The site on this Xanthomonadaceae dehydratase poses a problem of mixed chemistry. Greasy side chains and proline-rich loops lie beside acidic residues and exposed backbone, so a binder must cover the nonpolar surface without leaving polar groups buried and unpartnered. The binder here is a 122-residue nanobody. All structures and binding outcomes below are computed predictions, not measurements.

Target: MTTVQGAFSIGADHPCLPGHFPGNPLVPGVVILDRVVAVLEAHHGTLGRLRFPQVKFVQPLRPGEAARVTLEPLPGDSPRWRFRVERDATLLASGDVAADAMVAA

Starting nanobody: QVQLQESGGGSVQPGGSLTLSCAASGYTDGILMMGWFRQAPGKENEGVAAIDFPFGSTTYADSVKGRFTISRDNAKDTVYLRMNSLKPEDTAIYYCASQGKENVRFGKFYYWGQGTQVTVSS

The predicted pose of the binder on its target:
């Protein structure tokens, strides 16, 4: 069982959506999940299609705030991890992320 | 899976108003964001407005800020685009689109409606 950890922050001028939608005061949930994928792939390399079968958003993340991602592998036939996104000791989001299969590099 | 249906398009004089709506149906509990895009003849697809479902944050293109308002019915997976002070350059086909939990890797809007025409001319 190998726990994966990483950190991220989203700048205030980050292009969170196609077409450059600046000025969003909160980091969108989809951007938070995109960063969870980035932390996972930094450890495991490129993964195929990723799904989030379970997601709970608890508190918002604001631009400039540092967040920590923790992923714990879950038992089973398919690659699956439990993730948590935290600001300090505060839970921001949690759930599961799953891949169809590992992609060889 | 998810189906998106736009309505509310039409013709209006400059300075007029229209409200577009987009109803999502099918498997909608995976939706994390919905937005509006537009494409005028001979132009690239342009993001207009978007709303984040978990926290309700809204975002607007600079060209429509202050004139357009995106909103959501919290009890439904329906979003609205209220368009005020319309200009001829707002003439375009407006598309509703959604992002969800199925492919977050690139932040792409995965499901698209068929579009509704907005025409602003005298």
């Amino acid at each position: 069982m190998t726990t994966v950890q990483g950190a991220f922050s989203i700048g205030a001028d980050h292009p969170c959506l196609p077409g450059h939608f600046p000025g969003n005061p909160l980091v969108p949930g989809v951007v938070i999940l995109d960063r969870v994928v980035a932390v996972l792939e930094a450890h495991h390399g490129t993964l195929g299609r990723l799904r989030f079968p379970q997601v709970k958003f608890v508190q918002p993340l604001r631009p400039g705030e540092a967040a920590r991602v923790t992923l714990e592998p879950l038992p089973g036939d398919s690659p699956r991890w439990r993730f948590r996104v935290e600001r300090d000791a505060t839970l921001l989001a949690s759930g599961d992320v799953a891949a169809d299969a590992m992609v060889a590099a | 899976q998810v189906q998106l249906q736009e309505s509310g398009g039409g013709s209006v004089q400059p300075g007029g108003s229209l409200t577009l709506s987009c109803a999502a149906s099918g498997y909608t509990d995976g939706i994390l964001m919905m937005g509006w895009f537009r494409q005028a003849p001979g132009k690239e697809n342009e993001g207009v407005a978007a709303i984040d479902f978990p926290f309700g944050s809204t975002t607007y293109a600079d060209s429509v800020k202050g004139r357009f308002t995106i909103s959501r019915d919290n009890a439904k997976d329906t979003v609205y685009l209220r368009m005020n002070s319309l200009k001829p350059e707002d003439t375009a086909i407006y598309y509703c689109a959604s992002q969800g939990k199925e492919n977050v890797r690139f932040g792409k809007f995965y499901y698209w409606g068929q579009g509704t025409q907005v025409t602003v001319s005298s």

Residues are numbered sequentially along each chain, not by an antibody scheme. Replacements are always in the nanobody, and their contact partners are always in the target. At the start, the nanobody's CDR1 lies over target L17, P28, V30 and F57, its CDR2 covers the stretches around target P28 and F57, and its CDR3 reaches target L33, E41 and F52.

## Candidate 1

F53V+G100T+F106G+G107A alters one CDR2 position and three in CDR3. F106 only grazes target D34, and the other three residues have no lasting contact.

Predicted affinity increases greatly, making this the running best. The pose shifts: the G106 backbone hydrogen-bonds to target D34, A107 rests against target V30 and V31, T100 brushes V30, and V53 stays free. Nanobody D52 loses its hold on target P28 and G29. Removing the ring probably lets the loop approach the helix, while alanine adds a methyl suited to the valines, but no replacement is tested alone.

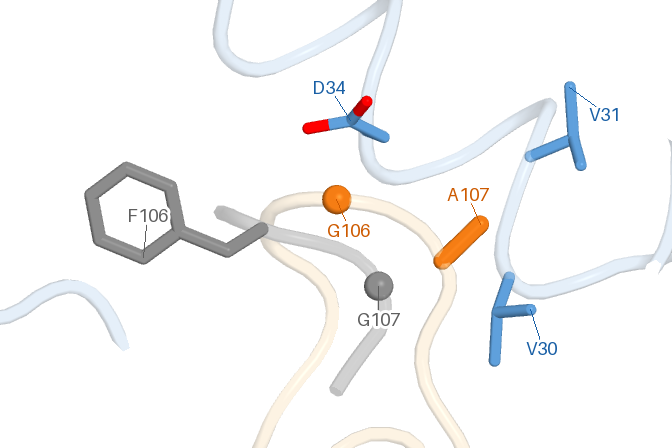
G107A and F106G beside target V30, V31 and D34, with old side chains gray, new ones orange and target residues blue. Each close-up shows one of several predicted models, with close polar atoms joined by dashes; a bond that most other predictions lack is treated as absent in the text.

## Candidate 2

In A50I+V104R+F109N, the outgoing residues all make nonpolar contacts: A50 in CDR2 with target F21, and in CDR3, V104 with target L33 and F52 and F109 with target P18.

Predicted affinity decreases sharply, and the nanobody cannot be placed reliably. Arginine and asparagine are plausibly poor partners for these greasy surfaces, and isoleucine may crowd F21.

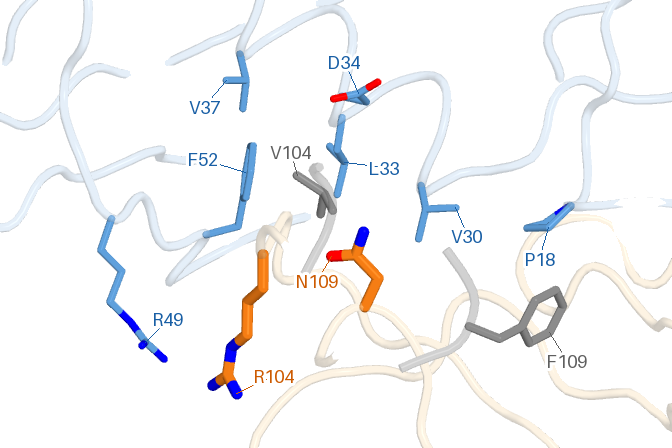
V104R and F109N overlaid on the earlier pose, near target P18, L33 and F52.

## Candidate 3

T58I+T59A+A107L+F109L spans CDR2 and CDR3. T58 skims target P25, while T59 touches target F21 and hydrogen-bonds to N24. A107 meets target V30 and V31, and F109 meets P18.

The result is a large decrease in predicted affinity. A59 still reaches F21 but has no hydroxyl for N24, and I58, L107 and L109 find no stable partners. Added hydrophobicity seems to offer little when the side chains do not settle against the target.

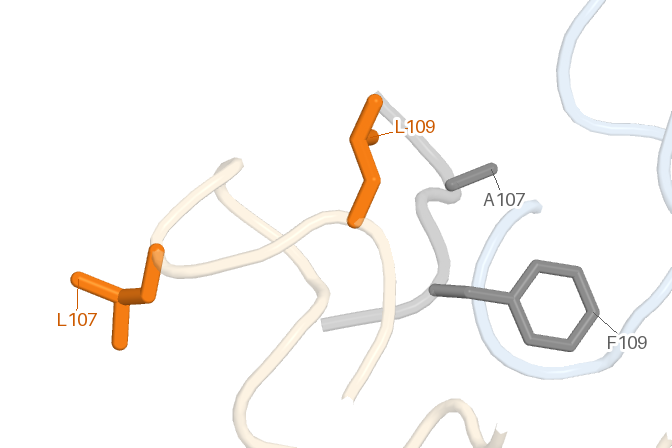
A107L and F109L with the old binder overlaid on the new pose, and no target residue near enough to draw.

## Candidate 4

T59H+Q99V+A107Y changes the threonine bonded to target N24, the CDR3 glutamine lying against target V30, and the alanine beside target V30 and V31.

Predicted affinity decreases steeply. H59 touches target L17, F21 and N24 without the hydrogen bond, V99 keeps V30, and Y107 spreads to target C16, P18 and D34. Meanwhile nanobody F55 leaves target L26 and V58. The larger rings may gain their contacts at the expense of the fit elsewhere.

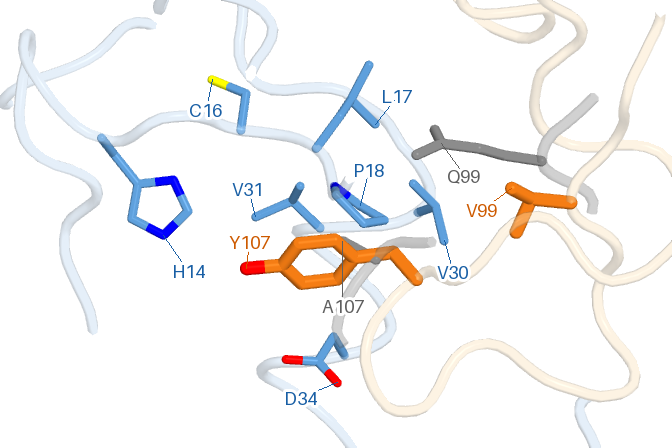
A107Y and Q99V with target C16, P18, V30, V31 and D34.

## Candidate 5

L32D+T58N+R105T touches every CDR. L32 in CDR1 lies against target G29, V30 and F57, and T58 is at the edge of target P25. R105 in CDR3 forms a salt bridge with target E41 and a hydrogen bond to the G48 backbone.

Predicted affinity decreases heavily, with no dependable pose. Burying a carboxylate against valine and phenylalanine is likely costly, and threonine has neither arginine's reach nor its charge.

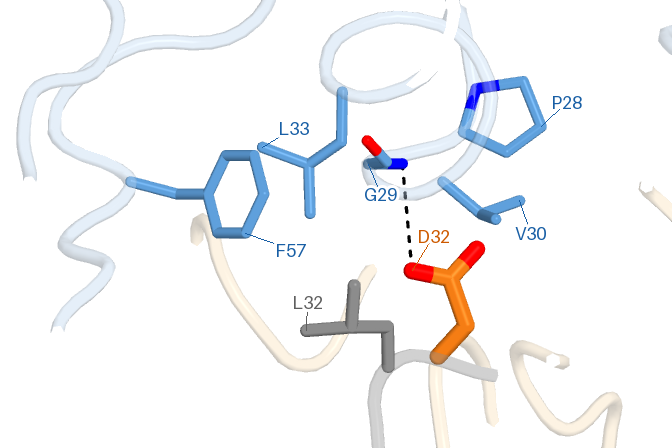
L32D among target P28, G29, V30, L33 and F57.

## Candidate 6

L32F+A107S+F109Y replaces the residues on either side of target V30, L32 and A107, along with the ring that touches target P18.

A large decrease in predicted affinity follows, and the binding position is left uncertain. Phenylalanine may be too broad for the leucine's space, and the new hydroxyls face mostly nonpolar surroundings, though no contacts are available to confirm either idea.

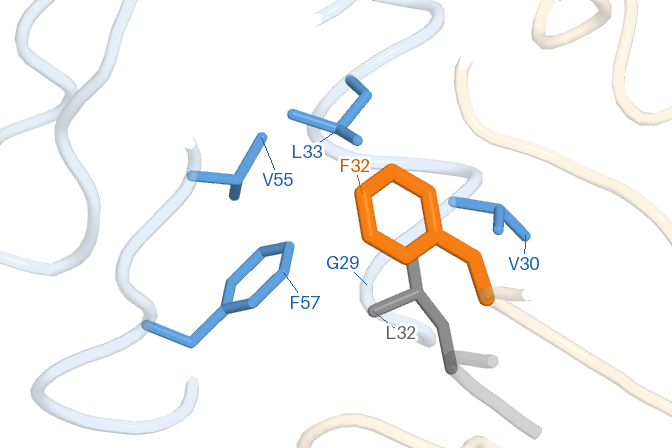
L32F with target G29, V30, L33, V55 and F57.

## Candidate 7

Q99Y+R105K+G106L is confined to CDR3. Q99 touches target V30, R105 engages target E41 and G48, and the G106 backbone bonds to target D34.

Predicted affinity decreases markedly. K105 preserves the arginine's polar interactions and adds target V37 and L50, while Y99 extends to target P18. However, L106 loses the D34 bond, and nanobody A107 leaves V30. A side chain at 106 may keep the loop off the helix; retaining the salt bridge is not enough.

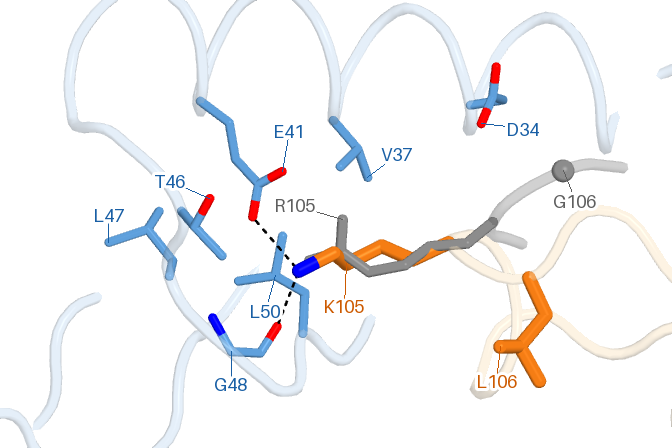
R105K and G106L near target D34, V37, E41, G48 and L50.

## Candidate 8

G56D+Q99I+K101L changes an unengaged CDR2 glycine and two polar CDR3 residues. Q99 sits against target V30. K101 touches target F52 and V55 and hydrogen-bonds to the backbone of target F52 and P53.

Here predicted affinity increases, and the candidate becomes the running best. I99 keeps V30, L101 keeps F52 without the hydrogen bonds, and D56 has no regular partner. Nanobody L32 gains target L33, framework F37 gains target F21, and D52 regains target P28, while a few contacts lapse, including that of A107 with target V31. Aliphatic side chains probably cost less to bury here than glutamine and lysine, although their separate contributions are unknown.

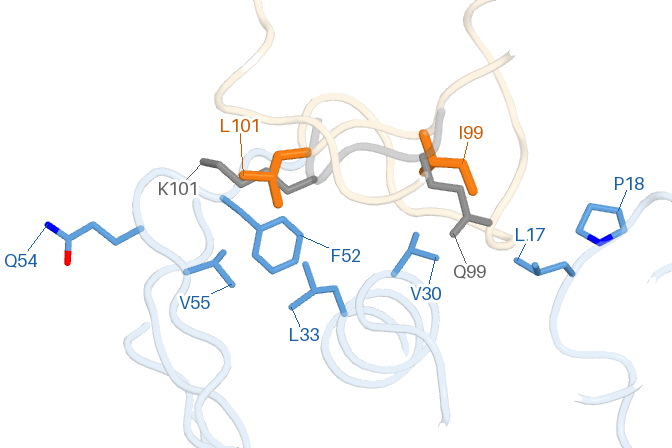
K101L and Q99I with target L17, V30, L33, F52 and V55.

## Candidate 9

Of the residues changed in M34V+S57A+A107M+Y110G, S57 in CDR2 touches target L26 and A107 touches target V30. M34 in CDR1 and Y110 in CDR3 do not steadily engage the target.

Predicted affinity decreases substantially. A57 holds L26, M107 extends to target V31 and D34, and nanobody V104 trades target V30 for D34. These contacts do not explain so large a loss. Methionine may displace the loop, or M34 and Y110 may have supported the nanobody's own structure.

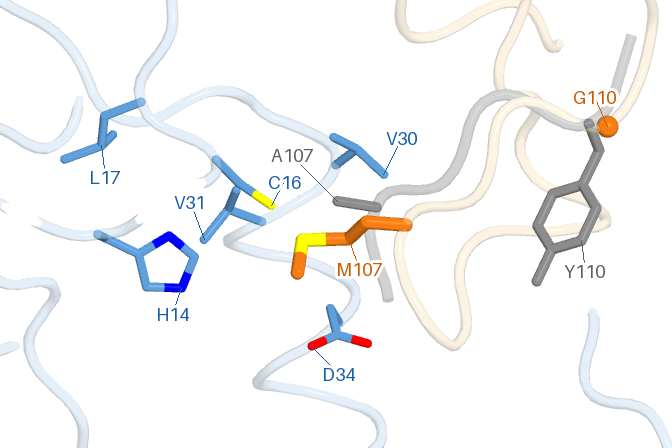
A107M and Y110G with target C16, L17, V30, V31 and D34.

## Candidate 10

P54E+S57Y+I99F+R105N replaces the CDR2 proline against target F57, the serine against target L26, the isoleucine against target V30, and the arginine linked to target E41 and G48.

The decrease in predicted affinity is severe, and no trustworthy pose emerges. Asparagine cannot form a salt bridge, glutamate brings charge to an aromatic face, and the new rings need extra room. Any of these could contribute.

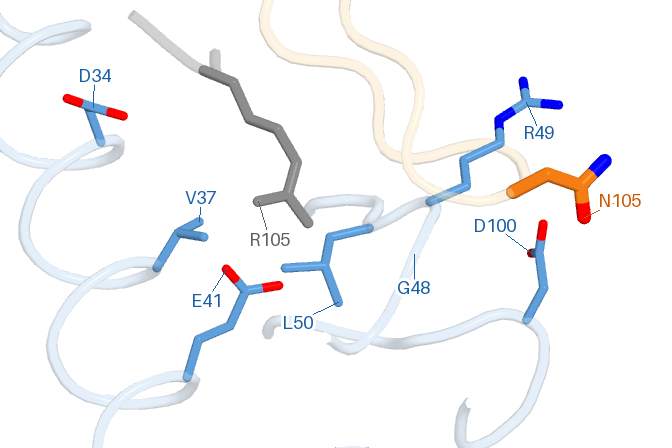
R105N overlaid on the earlier pose, near target D34, V37, E41 and G48.

## Candidate 11

In L32M+L101M+R105V, L32 starts against target V30, L33 and F57, L101 against target F52, and R105 bonded to target E41 and G48.

Predicted affinity decreases strongly. M32 keeps the leucine's partners and adds target G29, but M101 only brushes target L33, F52 and V55, and V105 merely skims target D34 and V37. The missing salt bridge and looser contact with F52 are the likeliest costs.

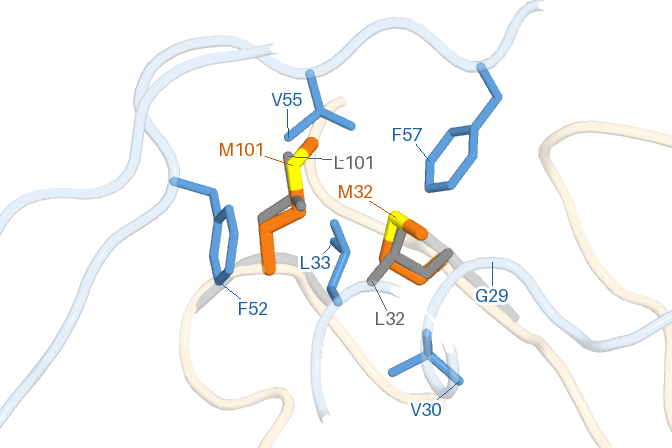
L32M and L101M with target G29, V30, L33, F52, V55 and F57.

## Candidate 12

L32M+T59V+L101F+V104I changes three residues on the patch formed by target V30, L33, F52 and F57, plus the threonine that touches target F21 and bonds to N24.

Predicted affinity decreases by a wide margin. Yet M32 adds target G29, F101 adds target L33 and V55, and I104 adds target D34. V59 stays against F21 and N24 but cannot hydrogen-bond. That loss, or crowding on the patch, may outweigh the broader contact.

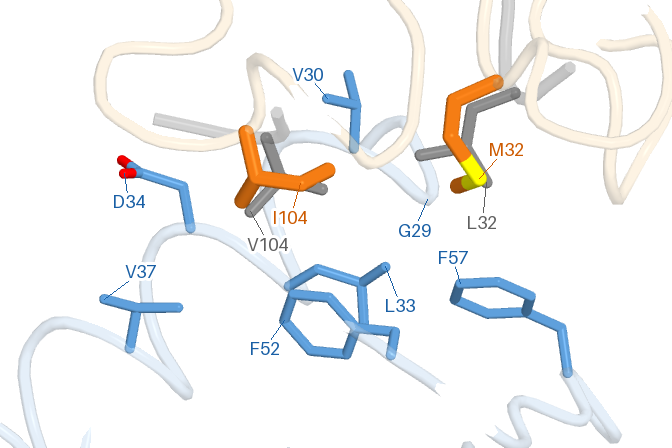
V104I and L32M with target V30, L33, D34, F52 and F57.

## Candidate 13

D52E+P54V+T58V+V104L mainly concerns CDR2. D52 touches target P28 and bonds to the G29 backbone, P54 meets target F57, and T58 grazes target P25. V104 lies against target V30, L33 and F52.

Predicted affinity decreases drastically, leaving the pose unresolved. The chemistry changes little, so geometry is the suspect: glutamate and leucine are each a carbon longer, and valine lacks proline's backbone constraint.

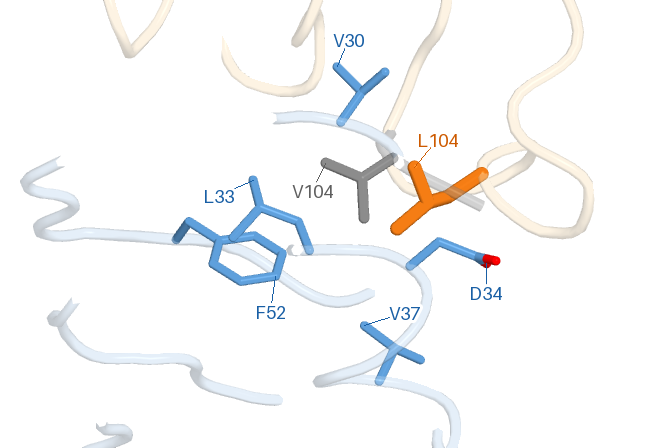
V104L with target V30, L33, D34, V37 and F52.

## Candidate 14

L32V+P54E+F55L+A107Y alters three residues that surround target F57. Of these, L32 also touches target V30 and L33, and F55 in CDR2 reaches target Q59 and P60. A107 touches V30.

There is a large decrease in predicted affinity. V32 retains only V30, while E54 and L55 touch only F57. Y107 leaves V30 for target P18, V31 and D34, hydrogen-bonding to the last, and nanobody E102 pairs with target R49. The new polar links apparently cannot repay the lost nonpolar coverage.

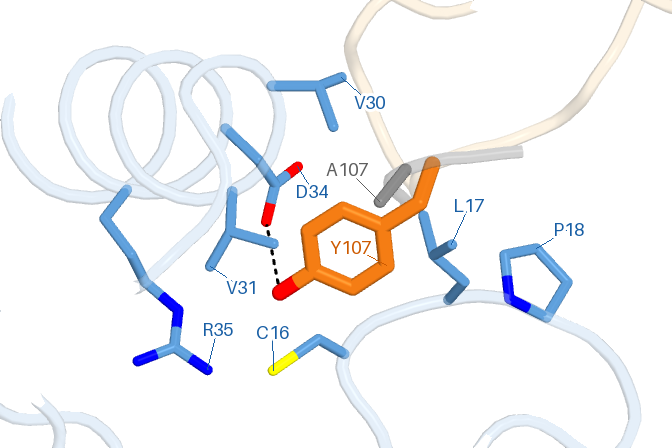
A107Y with target P18, V30, V31 and D34.

## Candidate 15

L32Y+F55W+V104I+G106R enlarges four residues. L32 and V104 share target V30 and L33, F55 covers target F57, Q59 and P60, and G106 bonds to target D34.

Predicted affinity decreases considerably, and the pose moves. Y32 just reaches V30, W55 keeps only F57, and I104 touches V30 and D34 but no longer target L33 or F52. R106 finds no partner despite the nearby acid, and nanobody T59 loses its bond to target N24. The combined bulk probably prevents close seating.

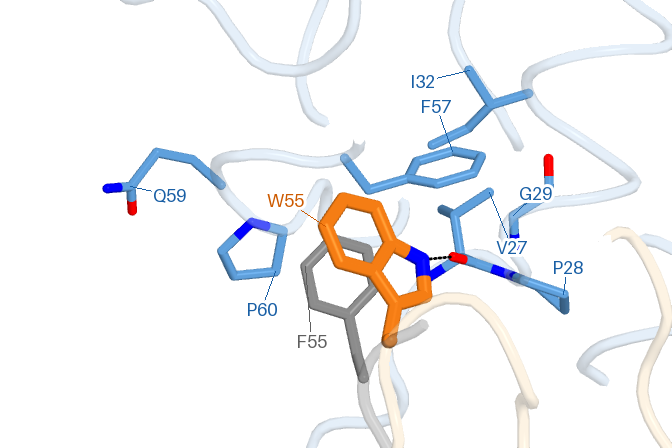
F55W with target P28, G29, F57, Q59 and P60.

## Candidate 16

A50L+P54K+I99L+R105S replaces nonpolar contacts with target F21, F57 and V30, respectively, and the arginine's links to target E41 and G48.

Predicted affinity decreases greatly, and the complex has no well-defined arrangement. Serine cannot replace the salt bridge, leucine may crowd F21, and lysine gives up proline's rigidity, but the effects cannot be separated.

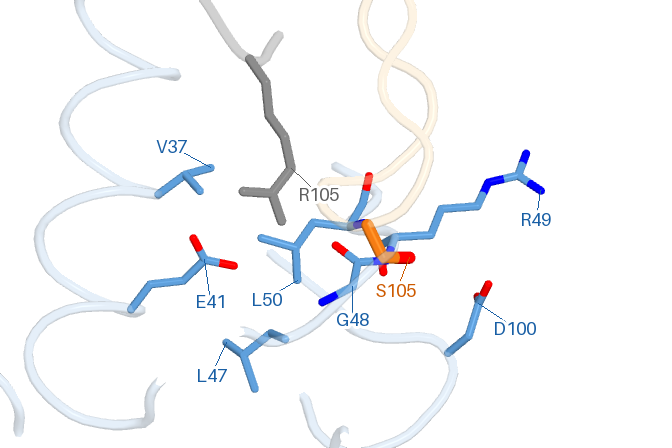
R105S overlaid on the earlier pose, near target V37, E41, G48 and L50.

## What the target asks of a binder

The best design overall is candidate 8, which carries F53V+G100T+F106G+G107A and G56D+Q99I+K101L. Its predicted affinity increases greatly over the start, and its modelled interface is confident.

Final nanobody: QVQLQESGGGSVQPGGSLTLSCAASGYTDGILMMGWFRQAPGKENEGVAAIDVPFDSTTYADSVKGRFTISRDNAKDTVYLRMNSLKPEDTAIYYCASITLENVRGAKFYYWGQGTQVTVSS

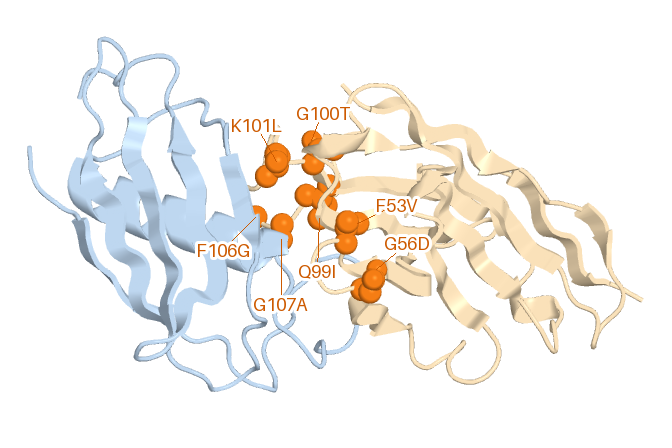
The final complex, with the target pale blue, the binder pale orange and side chains that differ from the start as orange spheres.

Because replacements always come in groups, preferences at single positions remain inferences. The predictions favor moderately sized aliphatic side chains over target V30, L33 and F52, supplied by nanobody L32, I99, L101 and V104, with a small alanine at 107. Target F57 is covered by nanobody L32, P54 and F55. Nanobody M33 meets target L17 and P28, S57 meets target L26, and F37, A50 and T59 gather around target F21.

Around this nonpolar surface, the predictions favor well-placed polar groups: nanobody R105 for target E41 and G48, a glycine backbone at 106 for target D34, D52 for target G29, and the T59 hydroxyl for target N24. Framework G47 also bonds backbone to backbone with target G19.

They disfavor designs that put charge on the greasy patch, shorten or neutralize residue 105, or add bulk at 104, 106 or 107. On this site, touching more of the target does not by itself increase predicted affinity.